Target, a bacterial RelE/ParE family toxin from a type II toxin-antitoxin system: MTYQIEYTESAIDDIAYFKKYERVLIVTAIEEQLTYEPIREVRNRKPMGANALARWEVRVGKYRIFYDVEVLDRVVLIKAVGWKAHNTLYIRGKEYPL

Starting antibody Fv: VH: QVQLQESGAGLVKPSETLSLTCGVAGGSINAYKWSWIRQPPGKGLEWIGEISKIFGSNYNPSLKSRVTISVDTSKSQFSLKLSSVTAADTAVYYCARSPLLTISSHYFQYWGQGTLVTVSS VL: DIQMTQSPSILSASVGDRVTITCRASQSIGSNLAWYQQKPGKAPTLVIYDASNLRSGVPSRFSGTESGTEFTLTISSLQPDDFATYYCQQYKSLPLTFGQGTKLEIK

Here is the predicted structure of the unmutated complex.
């Protein structure tokens, strides 16, 4: 059972901040990891507490991908994309406190 | 509500440039892949090419030297230009939307109604 | 380029029949296959994606299966609305390619 991947405009802007080869890596990882069982908790994918970004996070190397899932419609909505450096989350080059 | 609508001249002279525009509604133009597909009368479907904000354009090698696809974000439109047309380019032209994915998203969820373009003297 | 070969070219059937349409890829495409329905004078519409997943709103009488490079669209009990031309399309690699179509006609 596969999910459709959708992006918010803000998430597109987040991804466009990366270099072109990184955009390919990020979107490929989203496809590979979130098309099947996006709400299954594993080591690199977990639900988040109440916060402003999203209800789920998946980690891919330094990248952090924040998403919501609509189970009934089988849709994954990508809400934000950033990277982690020295235990700090960055989105479009700005520090984002969690 | 997702809507796609083709527009442009229905008659083009041989050797000239075919030019079509697809107006889109029901989502951000930057969040999807956009394609042009054509169907000669009574025949099958041929993919012309695609464009997205994240990944740029890809064209069918059989048409690559004659095709330009572009996006106008401010008008929520994308367009097709096909240069040096011949009678073989006579077809119904469709615009279509697909998900923004790299390896598994080149199927077409939504189609415009299509517009016939005839190449004739 | 990956060629998609559909069979049969024309299929005559009656309301209530179980019908199958076959599409064969010239090489392995995994599950990267879609089925479209097209009525005369209209745009194609997506029926099935990823070989076997029904698009939302498509009746459950439609199903898709795969075995190797062979893909099958089945309509379990044909309805009047199902008479149309059907196309398969691979999306494993560029250029995207379609089968030549199967016209499903009323008997």
């Amino acid at each position: 059972m596969t999910y459709q991947i959708e992006y918010t405009e803000s998430a597109i802007d987040d991804i466009a901040y990366f270099k072109k080869y990184e955009r390919v890596l990020i979107v490929t990882a989203i496809e590979e990891q979130l098309t099947y069982e996006p709400i299954r908790e594993v080591r690199n994918r977990k639900p988040m507490g109440a916060n402003a970004l999203a209800r789920w996070e998946v980690r891919v190397g330094k990248y952090r991908i924040f998403y919501d899932v609509e189970v009934l419609d089988r849709v994954v909505l990508i809400k934000a994309v950033g990277w982690k450096a020295h235990n700090t989350l960055y989105i479009r080059g700005k520090e984002y406190p969690l | 509500q997702v809507q796609l609508q083709e527009s442009g001249a229905g008659l083009v002279k041989p050797s000239e440039t075919l030019s079509l525009t697809c107006g889109v509604a029901g989502g951000s133009i930057n969040a999807y892949k956009w394609s042009w597909i054509r169907q000669p009368p009574g025949k099958g479907l041929e993919w012309i090419g695609e464009i997205s904000k994240i990944f740029g354009s890809n064209y069918n090698p059989s048409l690559k030297s004659r095709v330009t696809i572009s996006v106008d974000t401010s008008k929520s439109q994308f367009s097709l230009k096909l240069s040096s047309v011949t009678a073989a380019d006579t077809a119904v032209y469709y615009c279509a939307r697909s998900p923004l994915l790299t390896i598994s998203s080149h199927y077409f969820q939504y189609w415009g109604q299509g517009t016939l373009v005839t190449v004739s003297s | 380029d990956i060629q998609m070969t559909q069979s049969p070219s024309i299929l005559s059937a009656s309301v209530g029949d179980r019908v199958t349409i076959t599409c064969r890829a010239s090489q392995s495409i995994g599950s990267n296959l879609a089925w479209y329905q097209q009525k005369p004078g209209k745009a194609p519409t997506l029926v099935i994606y990823d070989a076997s997943n029904l698009r939302s709103g498509v009746p459950s009488r439609f199903s898709g299966t795969e075995s190797g490079t062979e893909f099958t669209l089945t309509i379990s009990s044909l309805q009047p609305d199902d008479f149309a031309t059907y196309y398969c399309q691979q999306y494993k690699s560029l250029p995207l390619t379609f089968g030549q179509g199967t016209k499903l006609e009323i008997k």

The site combines a strand (Gln4 to Tyr7) with helices whose nonpolar Ile12, Ile15, Ala16, Val24 and Val27 lie among charged residues such as Glu9 and Glu31. Binder residues are marked VH or VL and numbered sequentially along each chain; unmarked residues are the target's. All structures and outcomes here are computed, so experiments might show something different. The reference is the best design so far, initially the starting Fv.

## Round 1

VH Lys53 (CDR-H2) rests against Ile12, and VH Tyr107 (CDR-H3) hydrogen-bonds to Gln4. Assume VH K53D and Y107E are introduced. Is binding predicted to drop?

Prediction: Yes, sharply. No reliable bound arrangement emerges. Two new carboxylates may be unwelcome at an already acidic site.

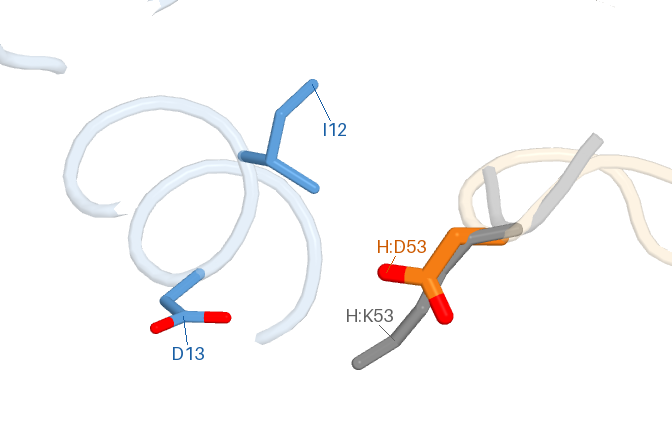
VH K53D beside Ile12 and Asp13, with the old side chain gray, the new one orange and target residues blue. In every panel, a dashed line is a polar contact in that particular model; the discussion ignores those that don't recur across predictions.

## Round 2

VH Tyr107 and Gln109, in CDR-H3, both hydrogen-bond to the target's Gln4. Any binding benefit from VH Y107F and Q109L?

Prediction: No benefit, no harm; the reference stays. VH Phe107 only grazes Gln4 and VH Leu109 has no lasting contact, so both hydrogen bonds seem dispensable.

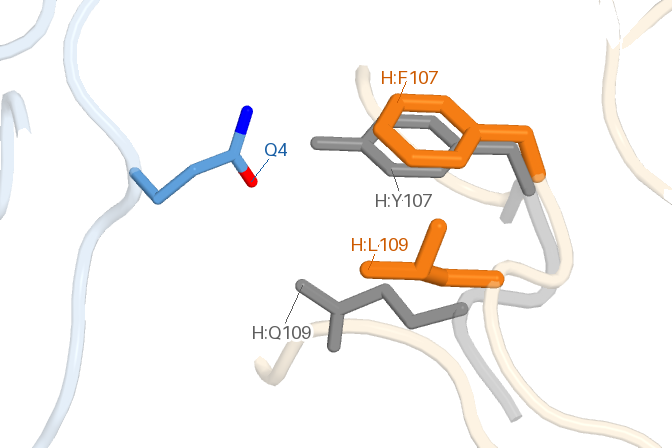
VH Y107F and Q109L near Gln4.

## Round 3

VH Ile54 (CDR-H2) sits against Ile15 and Ala16, VH Ile103 (CDR-H3) brushes Glu31, and VL Asp50 (CDR-L2) has no stable contact. Would VH I54D and I103N with VL D50Q bind weaker than the reference, or stronger?

Prediction: Much weaker, most likely. The Fv cannot be placed with confidence. Putting a charge on a nonpolar patch is a plausible cause.

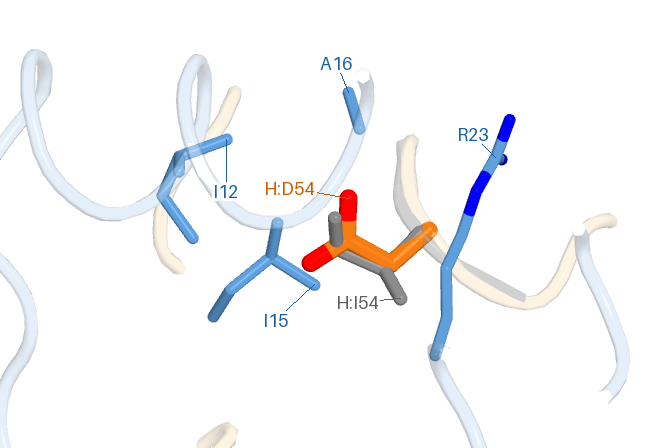
VH I54D, overlaid on the reference pose, with Ile12, Ile15, Ala16 and Arg23.

## Round 4

VH Tyr32 (CDR-H1) touches and hydrogen-bonds to Glu6, while VH Leu101 (CDR-H3) contacts Ile5 and Glu31. With VH Y32R and L101Y, is binding predicted to drop?

Prediction: Yes, it is. VH Arg32 forms a salt bridge with Glu6, VH Tyr101 moves onto Tyr7 and Ile12, and VH Leu100 leaves Tyr7 for Gln4. This rearrangement may cost more than the bridge returns.

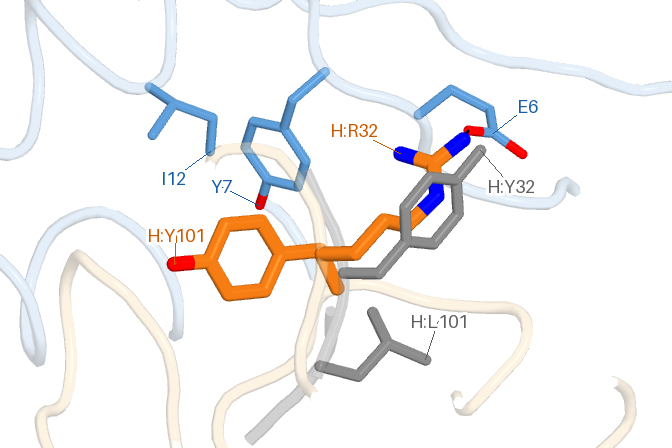
VH L101Y and Y32R with Glu6, Tyr7 and Ile12, the old binder overlaid on the new pose.

## Round 5

VH Phe55 (CDR-H2) covers Val24 and Val27; VL Asp50 lacks a regular partner. Any benefit from VH F55Y with VL D50E?

Prediction: None; they are a large predicted liability. The binding position becomes uncertain. Perhaps the added hydroxyl suits the valines poorly, though its effect is not isolated.

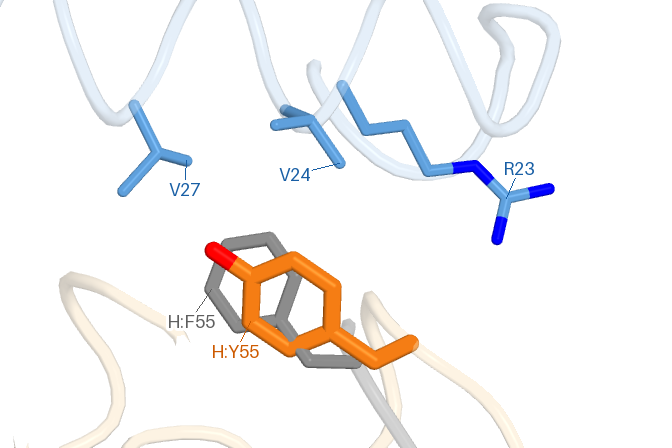
VH F55Y beside Arg23, Val24 and Val27.

## Round 6

VH Ser28 (CDR-H1) hydrogen-bonds to Glu9, and VH Ile54 meets Ile15 and Ala16. Would VH S28D and I54Y weaken binding or strengthen it?

Prediction: Weaken it greatly, most likely. No dependable complex is found. Aspartate could repel Glu9, and tyrosine could crowd the helical patch.

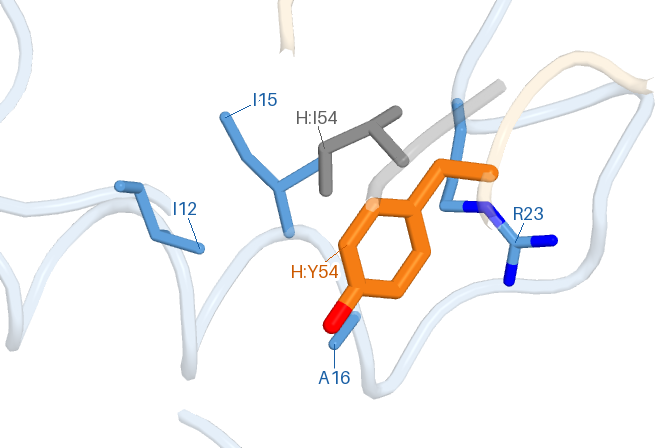
VH I54Y among Ile12, Ile15, Ala16 and Arg23.

## Round 7

VH Ile54 and VH Phe55 cover the nonpolar helical patch, while VL Asn53 (CDR-L2) skims Thr2. Assume VH I54E and F55Y join VL N53D. Is binding predicted to drop?

Prediction: Yes, steeply. The Fv has no trustworthy placement, consistent with this patch disfavoring polar groups.

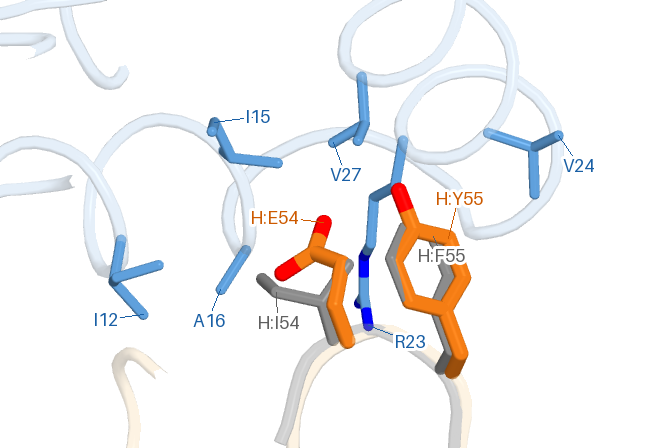
VH I54E and F55Y, overlaid on the reference pose, near Ile15, Ala16, Val24 and Val27.

## Round 8

VH Thr102 (CDR-H3) touches Val27 and hydrogen-bonds to Thr28 and Glu31; VH Ile103 grazes Glu31. Any benefit from VH T102V and I103L?

Prediction: Yes, a predicted benefit, and both enter the reference. VH Val102 loses the side-chain hydrogen bonds but keeps Val27 and a backbone bond to Glu31. VH Leu103 makes no consistent contact here, and VH Leu101 leaves Ile5. Valine has threonine's shape and may be cheaper to bury.

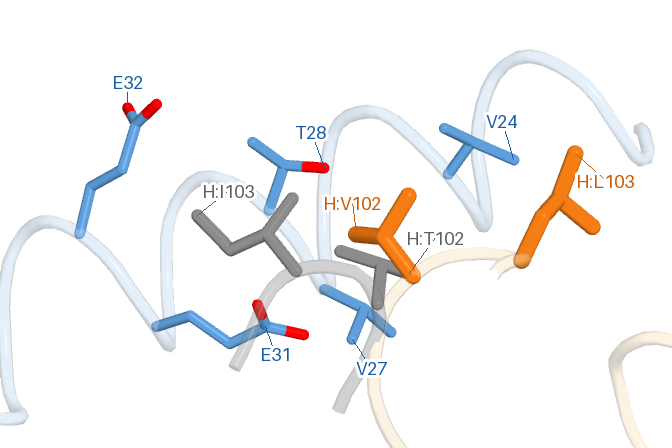
VH T102V and I103L near Val27, Thr28 and Glu31.

## Round 9

VH Phe55 now lies across Arg23, Val24 and Val27, and VH Leu101 against Glu31. Would the VH F55M and L101K variant bind weaker or stronger?

Prediction: Weaker, most likely. VH Met55 retains only Val27, VH Lys101 still meets Glu31, and VH Tyr32 loses Glu6. Methionine probably cannot replace the ring's broad face.

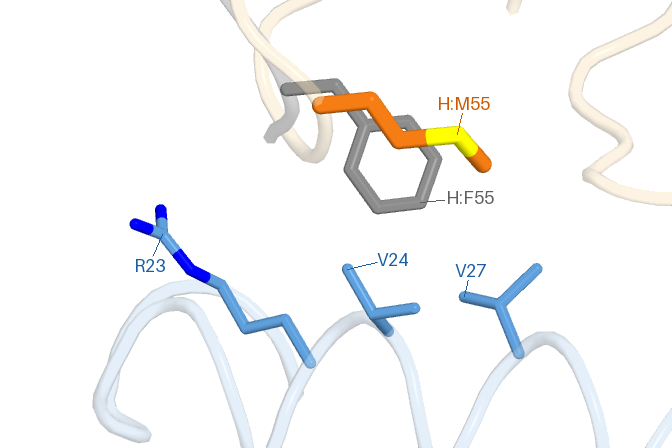
VH F55M with Arg23, Val24 and Val27.

## Round 10

In CDR-H3, VH Leu100 leans on Tyr7, while VH Leu103 has no settled partner. Given VH L100Y and L103R, is binding predicted to drop?

Prediction: Yes, by a lot. VH Arg103 reaches Val24, Thr28 and Glu31, but VH Tyr100 shifts to Ile5 and VH Val102 loses Val27. The larger residues seem to displace the loop.

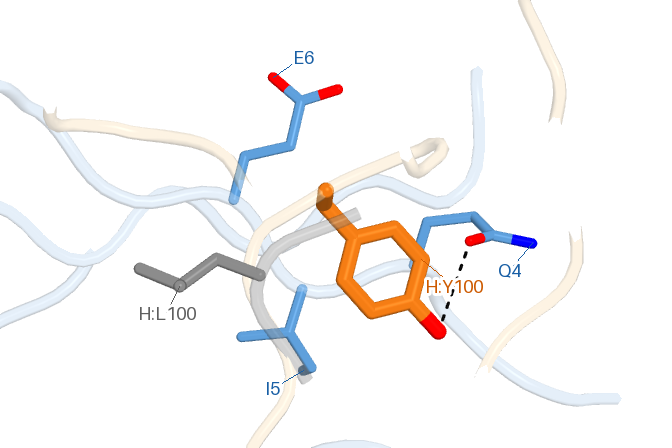
VH L100Y with Gln4, Ile5 and Glu6, the old binder overlaid on the new pose.

## Round 11

VH Ser28 bonds to Glu9, VH Phe55 covers Arg23 and both valines, and VH Leu101 touches Glu31. Any benefit from VH S28H, F55Q and L101R?

Prediction: None; the set is a predicted liability. VH His28 touches Glu9 without bonding, VH Gln55 makes only a backbone hydrogen bond with Lys20, and VH Arg101 stays against Glu31. VH Tyr32 loses Glu6. Lost aromatic packing probably contributes.

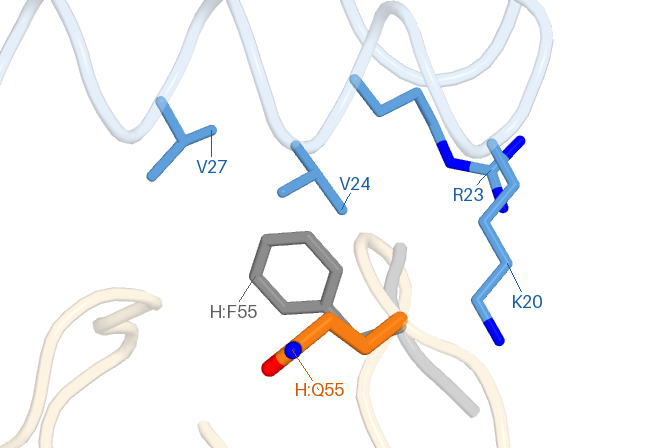
VH F55Q near Lys20, Arg23, Val24 and Val27.

## Round 12

VH Tyr32 engages Glu6; VH Ile54 contacts Ile15 and Ala16 and has a backbone bond with Arg23. Would VH Y32N and I54A leave binding weaker or stronger?

Prediction: Far weaker, most likely. VH Asn32 loses steady contact, and VH Ala54 keeps only the backbone bond. Both appear too short for their partners.

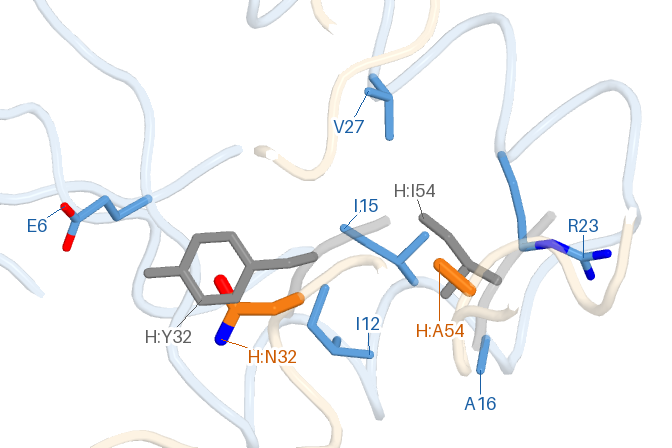
VH I54A and Y32N with Glu6, Ile15, Ala16 and Arg23.

## Round 13

VH Ala31 (CDR-H1) and VH Leu100 both touch Tyr7. Assume VH A31F and L100F are introduced. Is binding predicted to drop?

Prediction: Yes, severely. No convincing complex results; there may be too little room around Tyr7 for two more rings.

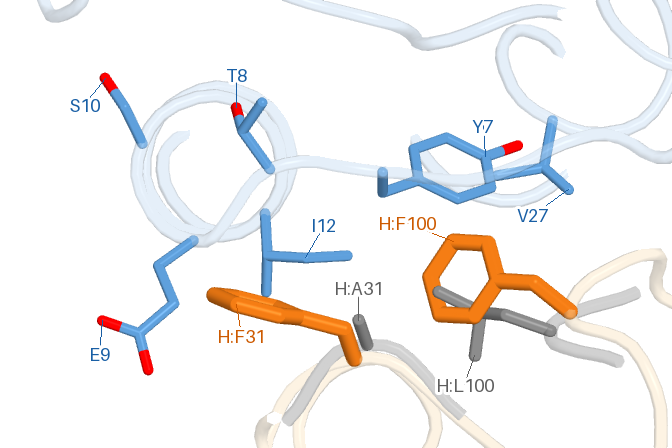
VH A31F and L100F, overlaid on the reference pose, around Tyr7, Glu9 and Ile12.

## Round 14

VH Lys53 touches Ile12 and forms a salt bridge with Asp13, while VH Ile54 rests on Ile15 and Ala16. Any benefit from VH K53R and I54L?

Prediction: Yes, a predicted gain, and both are carried forward. VH Arg53 keeps the bridge, while VH Leu54 extends its packing to Ile12 and Arg23. Preserving charge and hydrophobicity while adjusting shape may improve the fit.

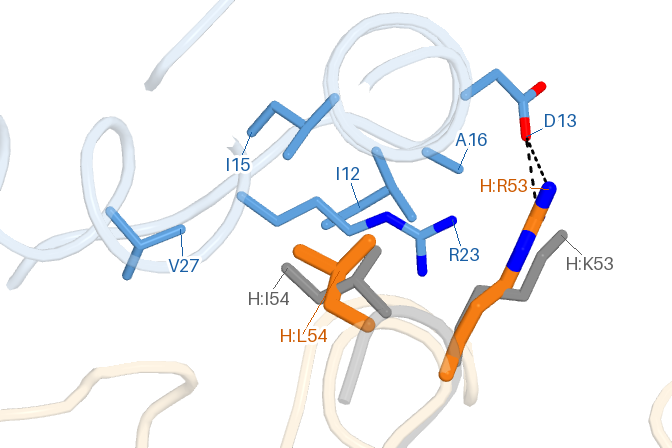
VH I54L and K53R beside Ile12, Asp13, Ile15, Ala16 and Arg23.

## Round 15

In CDR-H3, VH Pro99 brushes Gln4, VH Leu100 meets Tyr7 and VH Leu101 meets Glu31. Would VH P99L, L100I and L101R make binding weaker or stronger?

Prediction: Stronger, most likely; this becomes the reference. VH Leu99 lies against Gln4 and Glu6, while VH Ile100 makes only light contacts. VH Arg101 keeps Glu31 and hydrogen-bonds to the Ile5 backbone, and VH His106 bonds to Gln4. A better hold on the strand may explain the gain, though VH L101R also featured in round 11's loss.

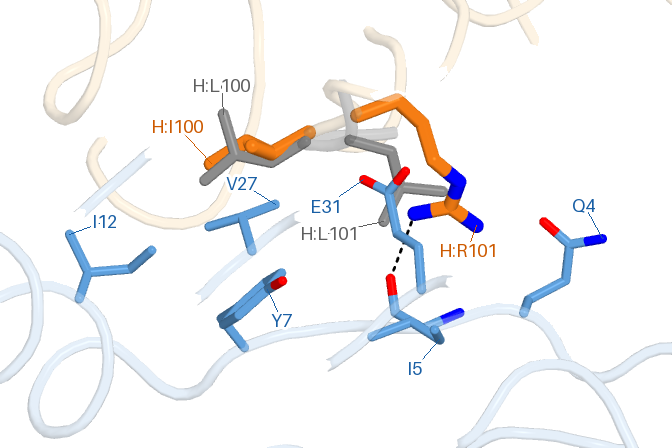
VH L101R and L100I near Gln4, Ile5, Tyr7 and Glu31.

## Round 16

VH Leu54 nestles against Ile12, Ile15 and Ala16, and VH Leu99 against Gln4 and Glu6. With VH L54W and L99Y, is binding predicted to drop?

Prediction: Yes, heavily. VH Trp54 reaches further, including to Tyr7 and Val27, but VH Tyr99 only skims the strand, and VH Tyr32 and VH His106 lose their hydrogen bonds. Extra bulk may pry the Fv from the strand.

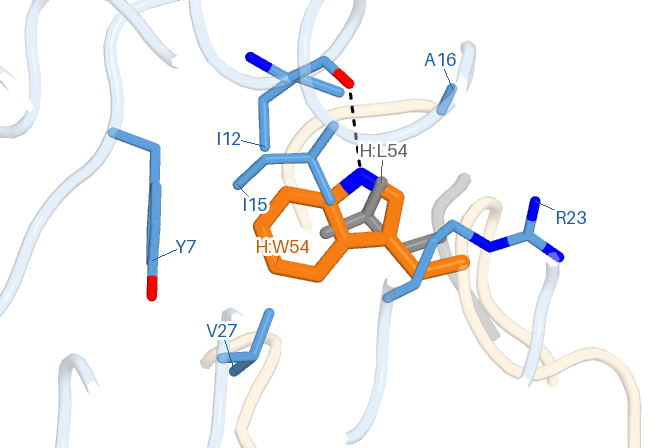
VH L54W among Tyr7, Ile12, Ile15, Ala16, Arg23 and Val27.

## Round 17

VH Ser28 bonds to Glu9, VH Arg53 pairs with Asp13 and touches Ile12, and VH Leu99 covers Gln4 and Glu6. Any benefit from VH S28R, R53N and L99I?

Prediction: None; binding is expected to weaken. VH Arg28 gains a salt bridge with Glu6 but lacks the Glu9 bond, VH Asn53 keeps only Ile12, and VH Ile99 merely grazes the strand. VH Arg101 loses its Ile5 bond. These losses apparently outweigh the new bridge.

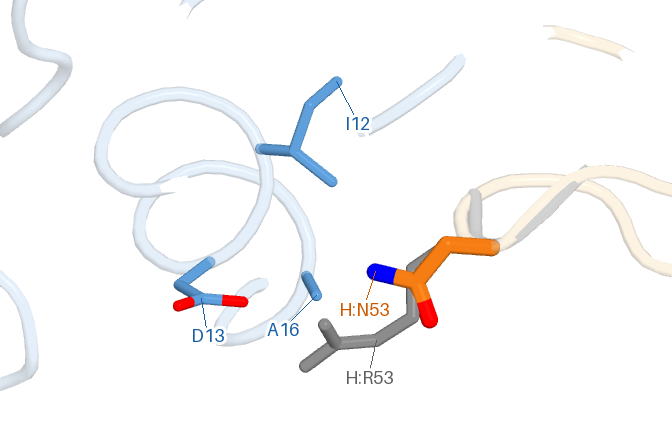
VH R53N beside Ile12, Asp13 and Ala16.

## What the predictions favor

The best design, from round 15, carries VH K53R, I54L, P99L, L100I, L101R, T102V and I103L. It is predicted to bind far better than the start, with a confidently modelled interface.

Its sequence: VH: QVQLQESGAGLVKPSETLSLTCGVAGGSINAYKWSWIRQPPGKGLEWIGEISRLFGSNYNPSLKSRVTISVDTSKSQFSLKLSSVTAADTAVYYCARSLIRVLSSHYFQYWGQGTLVTVSS VL: DIQMTQSPSILSASVGDRVTITCRASQSIGSNLAWYQQKPGKAPTLVIYDASNLRSGVPSRFSGTESGTEFTLTISSLQPDDFATYYCQQYKSLPLTFGQGTKLEIK

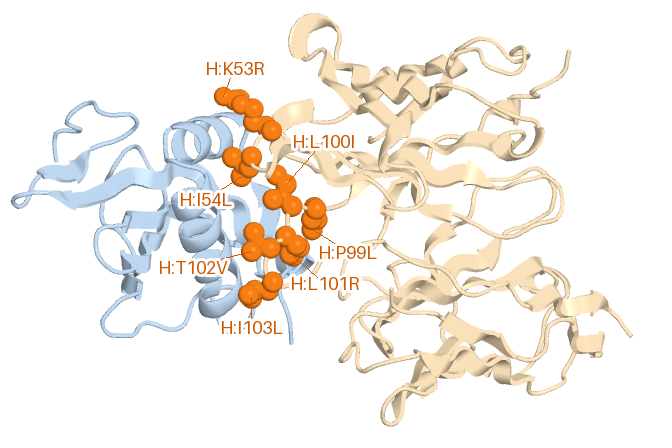
The final complex, with the target pale blue, the binder pale orange and mutated side chains as orange spheres.

VH carries the interface, though mutations were always combined, so individual preferences are inferences. On the helices, the predictions favor a positive VH residue 53 for Asp13, a medium aliphatic VH residue 54, VH Phe55 over the valines, and compact, nonpolar VH Val102. VH Leu103 ends up against Thr28 and Glu31, and VH Ser28 bonds to Glu9.

Along the strand, they favor VH Tyr32 at Glu6, VH Leu99 for packing and, in that setting, VH Arg101 reaching the Ile5 backbone. They disfavor acidic residues at VH 53 or 54, tiny or aromatic ones at VH 54, replacing VH Phe55, and new rings at VH 99 to 101.